# Interface swaps in a nanobody against a DUF1877 protein

The starting design is a nanobody modelled with all three CDR loops against a DUF1877 domain-containing protein from Thermomonosporaceae. All structures and binding effects here are computed, and none is measured. Numbering is sequential along each chain.

Target: MGLAMSYLRLPPSLEGRRDPDGIAQLVFGRPDWRRRHPADRIADVGGAWQALHYLITGDPWDGRPPEGDVVCGGRLLTEDGTGELGMDVIYLPPERVRPVAELLAEVPFGMLAERFDAAAMAAAGVQDADRMDADACERVLRPAYERLTRLFGAAAADGQAVYKTMAPRAR

Starting nanobody: QLQLVESGGGLVQAGGSMRLSCAASGTISNLVVGWHRQAPGKQRELVAKIFYDLIYYDDSVKGRFTISRDNTKNTVYLQMNSLKVEDTAVYYCAAEQAGSGEDPYWGQGTQVTVSS

Co-folded model of the target and the binder:
């Protein structure tokens, strides 16, 4: 089983509504929500989310902003835990997006790759780590990190917020 | 402020079973929830964690303990089978938001005593 993550950058015009689930439904409630946005506003990291989080923070789940905000951090919009969307939606307002963009611009993937240790990551419980090697790190993790770097850079430049989806991965 | 209340502890003979519950005052579906234990004279140690359908067990309890949850009841469970005297400890529930860097919310603990 496991989880997959996708990212969407949007103007913060929905910020301030008193119905977080309403915002999540508006943005992600349609099955075709991906087709409603230009491709450069979406970054898919799929099942790589936890390996990236581990490389950035040193931990499978914990971390402090801005490092923790790259993957796991943010404000849950789907607090009621409803199954209607089939996913959780996590929100980063523009003021939390900017420090993440700065971090990603300063830290090339090569520096993070030095923390890659498939055995240690698998022992820590990182999703998919038991199926990763140095080749997968370069073919999967590096491009995912670079997609996030571009997404957050563009979001920061345009004063945007970032929405993250976390959903069960299909098998 | 999220509050956690553990229950289900008590006295059990070695080889027996026991189920602990951790009831939360609010939504835990997106939190990392775990069980920790502290034996007399020892440091608190992680026993198991659950985050969505991702589960971690300490090696000392693998195959004997099962963590699970019911999001409709905001409750996490620890099923403990084949109990050993060395499982004797106060068991604590903890919940934290992934990626926040904040300290977990902790329950007050429930005593588990395994007699030989």
């Amino acid at each position: 089983m496991g989880l997959a993550m996708s990212y969407l950058r949007l103007p913060p015009s929905l910020e301030g509504r008193r119905d977080p689930d309403g915002i999540a439904q508006l943005v992600f409630g349609r099955p075709d929500w991906r087709r409603r946005h230009p491709a450069d506003r979406i970054a898919d990291v799929g099942g790589a989310w936890q390996a990236l989080h581990y490389l950035i923070t040193g931990d499978p789940w914990d971390g402090r902003p801005p490092e923790g905000d790259v993957v796991c951090g943010g404000r849950l919009l789907t607090e009621d835990g409803t199954g209607e969307l089939g996913m959780d939606v996590i929100y980063l307002p523009p003021e939390r997006v900017r420090p993440v963009a700065e971090l990603l611009a300063e830290v090339p993937f090569g520096m993070l790759a030095e923390r890659f240790d498939a055995a240690a990551m698998a022992a820590a419980g990182v999703q998919d780590a038991d199926r990763m090697d140095a080749d997968a790190c370069e073919r999967v993790l590096r491009p995912a990190y670079e997609r996030l770097t571009r997404l957050f850079g563009a979001a920061a430049a345009d004063g945007q917020a970032v929405y993250k989806t976390m959903a069960p991965r299909a098998r | 402020q999220l509050q956690l209340v553990e229950s289900g502890g008590g006295l059990v003979q070695a080889g027996g079973s026991m189920r602990l519950s951790c009831a939360a005052s609010g939504t835990i579906s997106n939190l990392v929830v775990g069980w920790h234990r502290q034996a007399p004279g020892k440091q608190r140690e992680l026993v198991a964690k659950i985050f969505y359908d991702l589960i971690y067990y300490d090696d000392s309890v693998k195959g004997r303990f099962t963590i699970s949850r019911d999001n409709t009841k905001n409750t996490v469970y620890l099923q403990m089978n084949s109990l050993k005297v060395e499982d004797t400890a106060v068991y604590y529930c903890a919940a934290e938001q992934a990626g926040s860097g904040e300290d977990p919310y902790w329950g007050q603990g429930t005593q588990v005593t395994v007699s030989s």

The nanobody's V32, K49, F51 and A98 gather around target W61. CDR1 meets target L76 and E79, while CDR2 covers the target's N-terminus, W49 and M166 and hydrogen-bonds to its D88. CDR3 bonds to the backbone of target W61, G63 and G74.

## 1. D53F+G101A

This pair is predicted to be very damaging. In the starting design, the first template, D53 touches target M1 and hydrogen-bonds to the target's G2 backbone, while G101 shares a backbone bond with target G63. The mutant cannot be placed reliably, and either swap could be responsible.

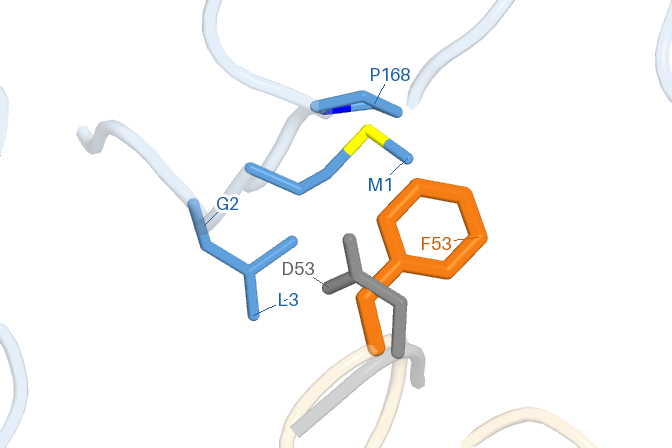
D53F overlaid on the earlier pose near target M1, G2 and L3, with the old side chain gray, the new one orange and target residues blue. Only one of the repeated predictions is pictured each time, with dashes for its possible hydrogen bonds; a bond that most other predictions lack is treated as absent in the text.

## 2. N30E

The predicted effect is strongly negative. N30 in CDR1 rests against target L76, and with glutamate no dependable binding mode emerges. A longer, negative side chain may be unwelcome near target D88.

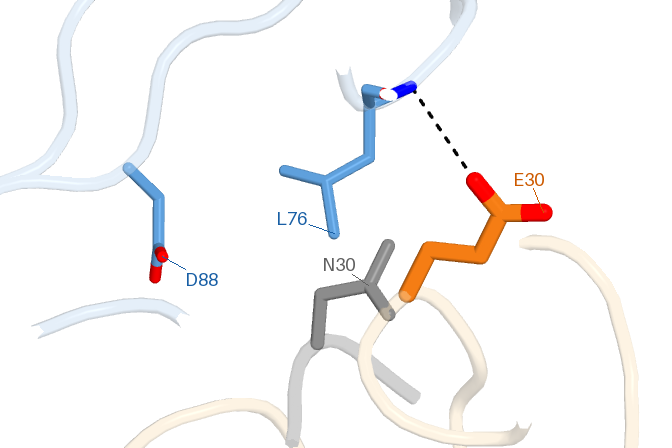
N30E beside target L76 and D88.

## 3. A98L+G99F

These CDR3 swaps are predicted to boost binding greatly, and the mutant becomes the template. L98 keeps alanine's contacts with target W61 and C72 and also reaches W49. F99 trades glycine's backbone bond to target W61 for contact with the target's W49, H53, W61, D62, V71 and C72. In CDR1, S29 gains a hydrogen bond to target D80, and N30 gains bonds to target D88 and the T78 backbone. Fuller burial of the aromatic patch plausibly helps, though neither swap is isolated.

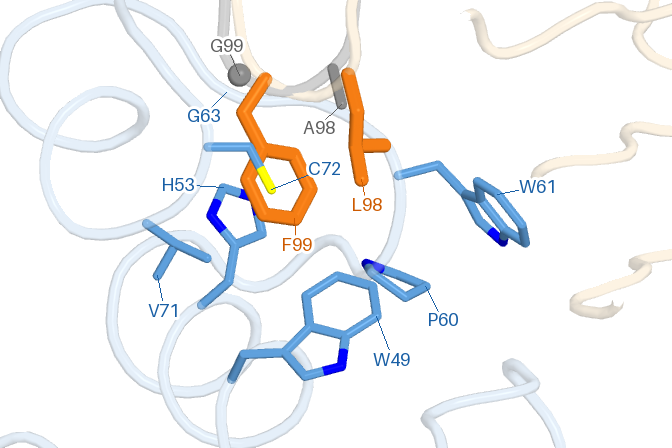
A98L+G99F among target W49, H53, W61 and C72.

## 4. L54W+Y56F

The mutant is predicted to bind much worse. In the template's CDR2, L54 lies against target W49 and Q127, and Y56 against target W61. The new complex is too uncertain to show whether tryptophan's bulk or the lost hydroxyl matters more.

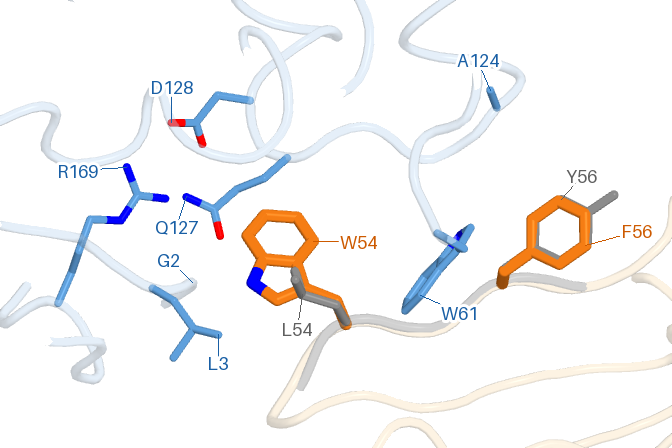
L54W+Y56F overlaid on the earlier pose near target W61, A124 and Q127.

## 5. K49M+F99Q

By the model, this mutant is far less likely to bind, and its position is unresolved. One swap removes a charge beside target W61; the other puts a polar amide where a ring met target W49, W61 and C72. Either could be costly.

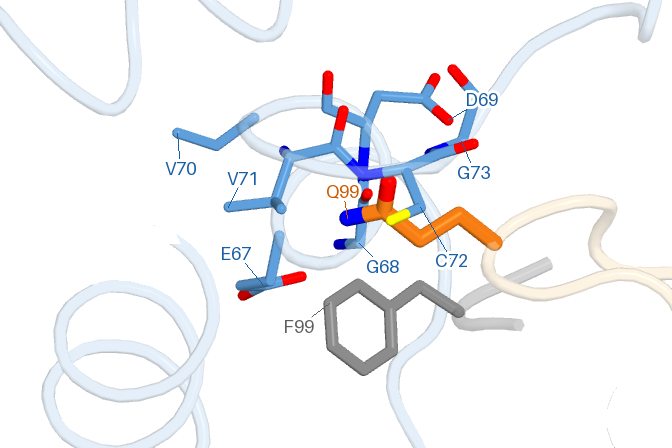
F99Q overlaid on the earlier pose near target V71, C72 and G73.

## 6. V32T+I55T+F99G

The combination is predicted to be tolerated, with about the same outcome as the template, which stays. V32's contact with target W61 disappears, as do I55's marginal one and that of binder Y56. G99 recovers its backbone bond to target W61, and L98 extends to target M166. These gains may offset the missing ring, suggesting that F99 is dispensable.

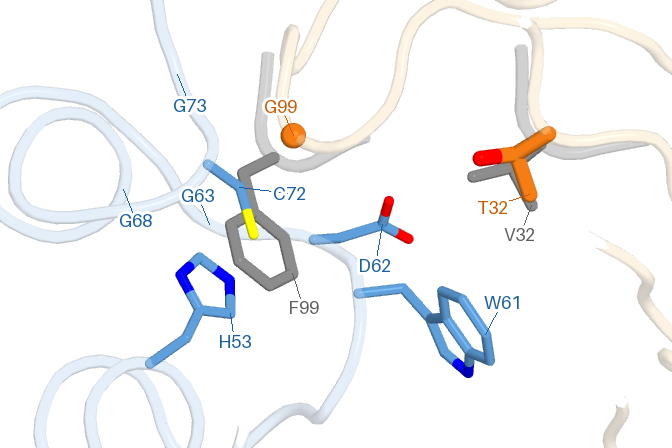
V32T+F99G with target H53, W61, D62 and C72.

## 7. K49M

Alone, this swap is predicted to diminish binding sharply, leaving no credible pose. It could therefore account for mutant 5 without F99Q. K49 lies against target W61, and since methionine is similar in size, the charged amine probably matters, perhaps through a cation–π interaction.

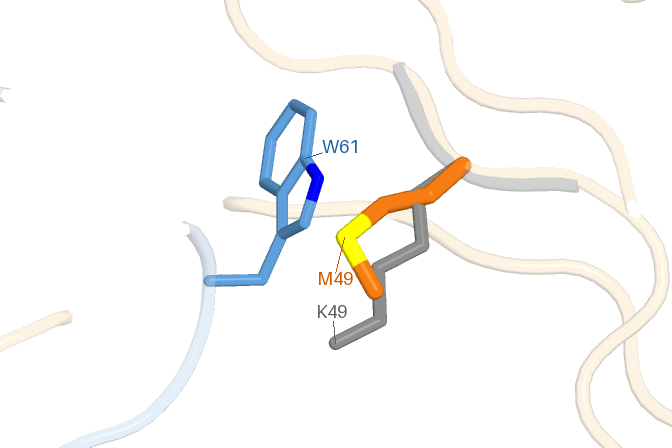
K49M overlaid on the earlier pose beside target W61.

## 8. Y52L+L54P+L98W

The predicted effect is large and negative, with no settled complex. Y52L removes a ring beside target L3 and the hydroxyl suited to bonding with target D88. Proline constrains CDR2 where L54 met target W49 and Q127, and tryptophan may overfill L98's place among target W49, W61 and C72. Their contributions cannot be separated.

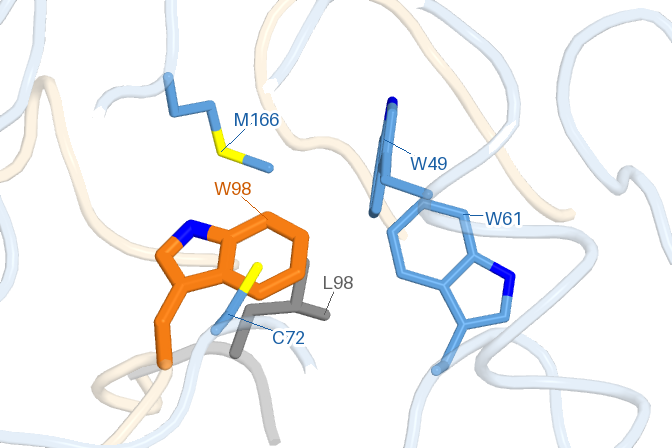
L98W overlaid on the earlier pose among target W49, W61, C72 and M166.

## 9. G101Y

This mutant is predicted to bind worse. G101 only grazes target G63 and R64 in the template, whereas tyrosine leans on target R64 and P65. The added contact does not explain the decline; the loop may need glycine's flexibility.

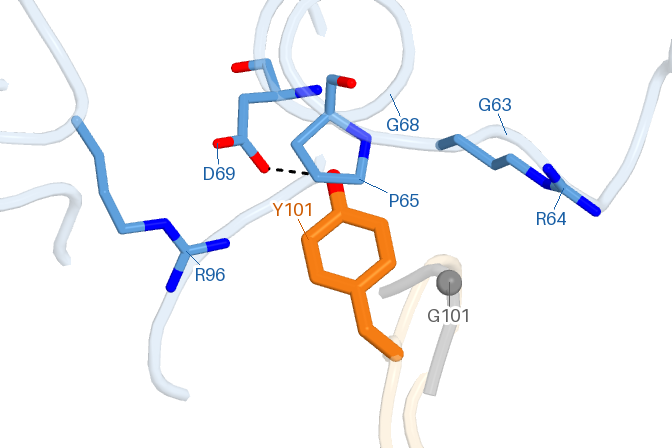
G101Y near target G63, R64 and P65.

## 10. L54F

The swap is predicted to be highly damaging. Phenylalanine keeps leucine's contacts with target W49 and Q127 and adds L3 and W61. However, binder D53 loses its hold on target M1 and G2, and binder L98 loses target W49. The larger ring appears to gain surface by displacing its neighbours.

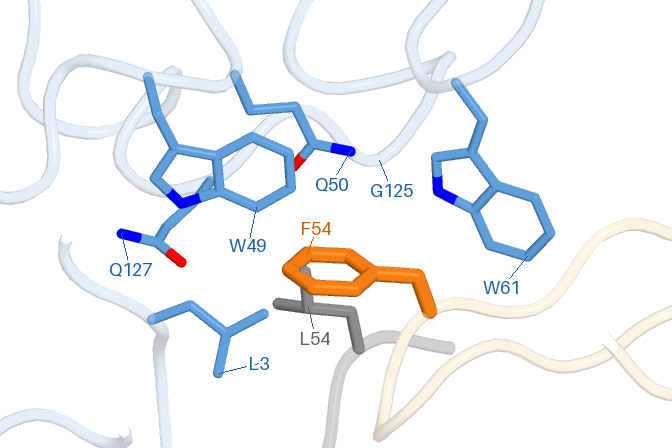
L54F among target L3, W49, W61 and Q127.

## 11. L31G

Binding becomes much less likely, by the model, and no trustworthy pose remains. L31 only brushes target L76, so direct contact explains little. Leucine may instead support the shape of CDR1, which glycine would loosen.

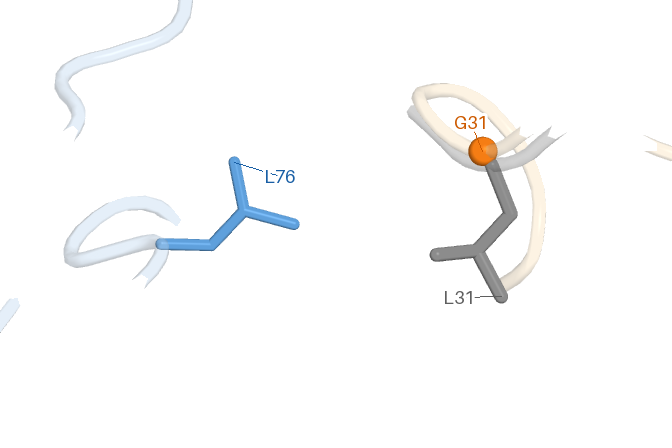
L31G overlaid on the earlier pose near target L76.

## 12. I55P

Proline here is predicted to diminish binding. I55's faint contact with target W61 is lost, although binder L54 gains target L3 and binder K62 bonds to the backbone of target A123. These contacts give no clear cause, but proline may distort CDR2.

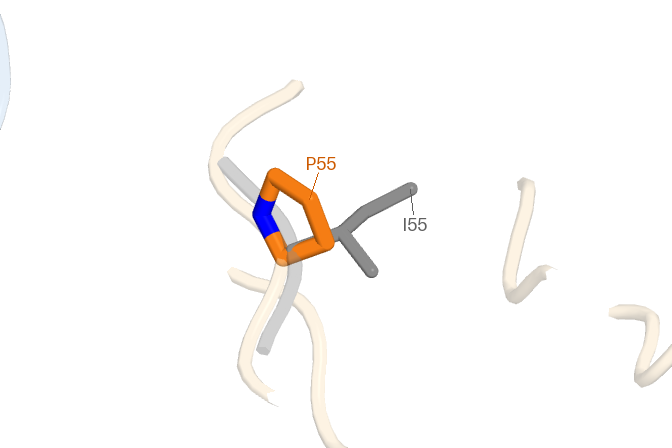
I55P, with no target residue close enough to draw.

## 13. V32P

The mutant is predicted to bind far worse and has no well-defined placement. V32 touches target W61, but mutant 6 loses that contact without net cost. The likelier problem is proline's restricted backbone and missing amide hydrogen.

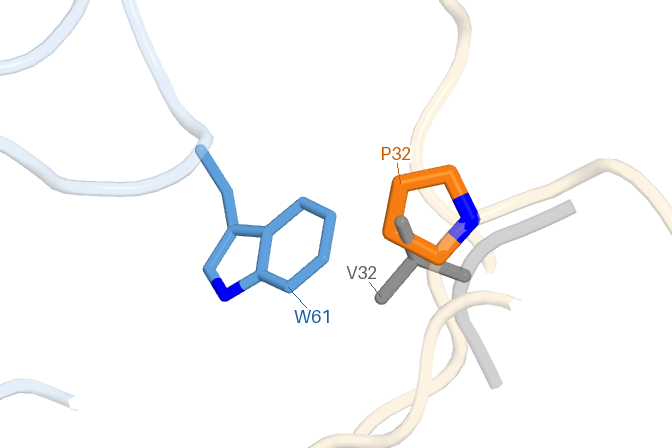
V32P beside target W61.

## 14. V32T+F99G+E102D

This set is predicted to be advantageous and becomes the template. As in mutant 6, G99 regains its backbone bond to target W61, L98 reaches target M166, and Y56 leaves target W61. T32 only skims that tryptophan, and neither E102 nor D102 makes a lasting target contact. The mutant differs from mutant 6 only by keeping I55 and carrying D102, so one or both presumably help, though the contacts do not show how.

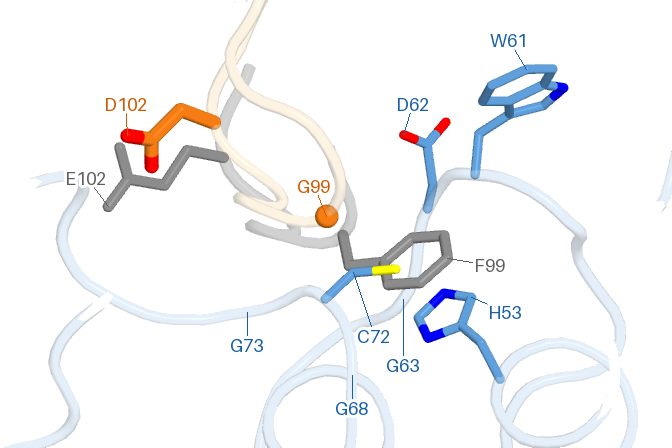
F99G+E102D with target W61, D62, G63 and C72.

## 15. E96G+L98A

The predicted effect is severely negative. G96 removes a like charge near target D62, but A98 retains only target C72, giving up leucine's contacts with W49, W61 and M166. Binder F51 gains target W49. Lost hydrophobic contact is a plausible cause, although glycine could also slacken CDR3.

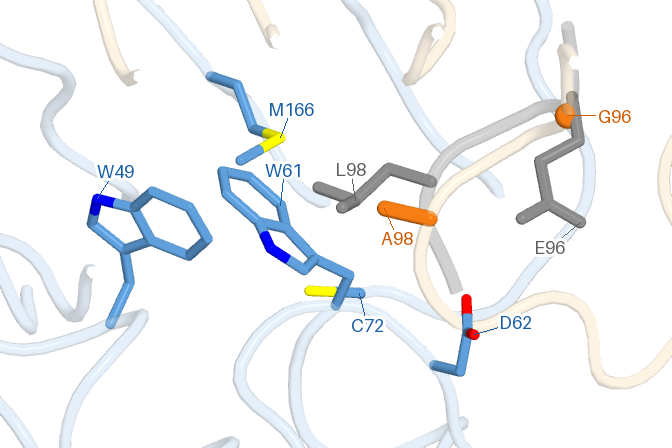
E96G+L98A with target W49, W61, D62, C72 and M166.

## 16. E96A

The swap is predicted to boost binding and is carried into the template. E96 sits near the negative target D62, whereas alanine has no persistent target contact. Relief of repulsion probably outweighs the contacts lost between F51 and target W61 and between Q97 and target L76. Charge removal is thus unlikely to explain mutant 15, leaving L98A or the glycine itself.

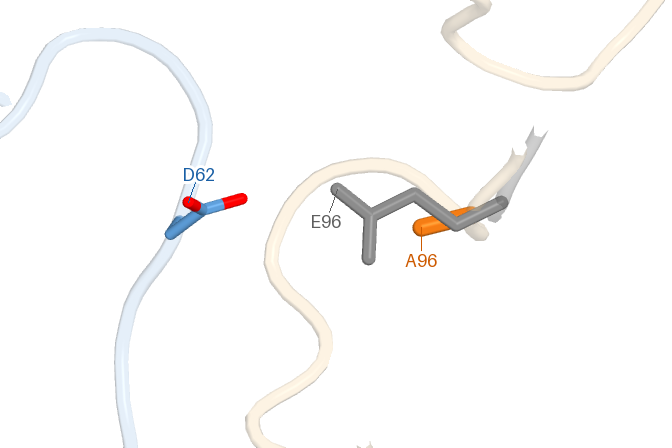
E96A near target D62.

## 17. G99L

This mutant is predicted to bind much worse, so the template stays. Leucine touches target H53, W61, D62 and C72, and binder F51 regains target W61. However, the backbone bonds from G99 to target W61 and from G101 to target G63 both disappear. Phenylalanine is accommodated here in an earlier template, so its broader contact may repay lost backbone bonding in a way that leucine's cannot.

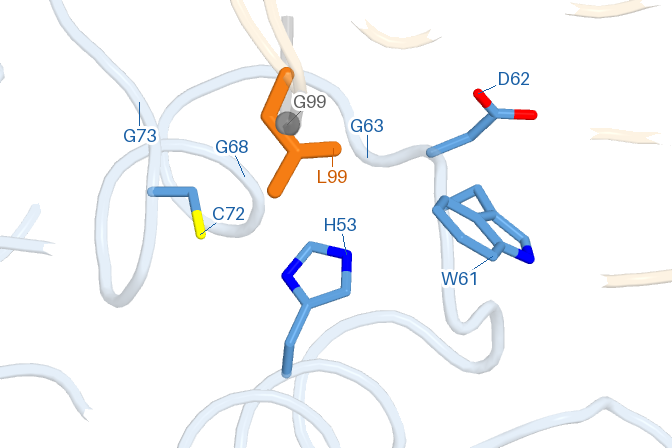
G99L among target H53, W61, D62, G63 and C72.

## The final design and what the target favors

The best design is mutant 16, which carries V32T+E96A+A98L+E102D relative to the start. It is predicted to bind far better than the starting nanobody, with a confidently modelled interface.

Final nanobody: QLQLVESGGGLVQAGGSMRLSCAASGTISNLTVGWHRQAPGKQRELVAKIFYDLIYYDDSVKGRFTISRDNTKNTVYLQMNSLKVEDTAVYYCAAAQLGSGDDPYWGQGTQVTVSS

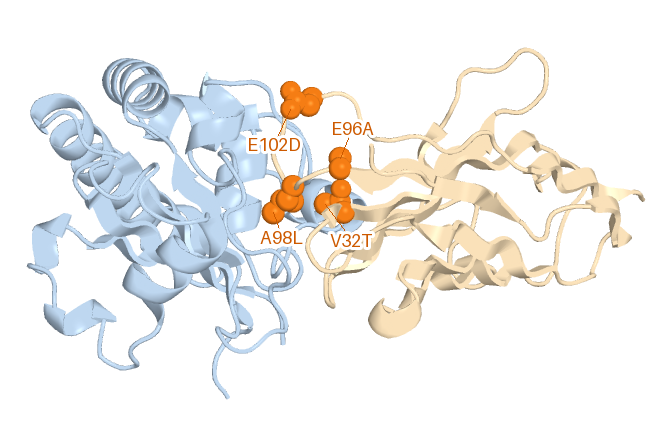
The final complex, with the target pale blue, the nanobody pale orange and side chains that differ from the start as orange spheres.

The predictions favor a medium-sized hydrophobic side chain at binder position 98, where leucine spans target W49, W61, C72 and M166, and a lysine at 49 beside target W61. Glycines at 99 and 101 let CDR3 bond to the target backbone, though phenylalanine is a workable alternative at 99. At 96, neutral alanine is preferred to glutamate near target D62.

Around this core, the favored design places F51 against target L3 and M166, and L54 against target W49, W61 and Q127. Polar residues supply hydrogen bonds: S29 to target D80, N30 and Y52 to target D88, D53 to the target's G2 backbone, and Q97 to its G74 backbone.

The predictions disfavor glutamate at binder position 30, glycine at 31, methionine at 49, proline at 32 or 55, leucine at 99, and aromatic bulk at 54 or 101. Extra side-chain contact is a poor guide on this surface, particularly when it costs existing hydrogen bonds to the target backbone.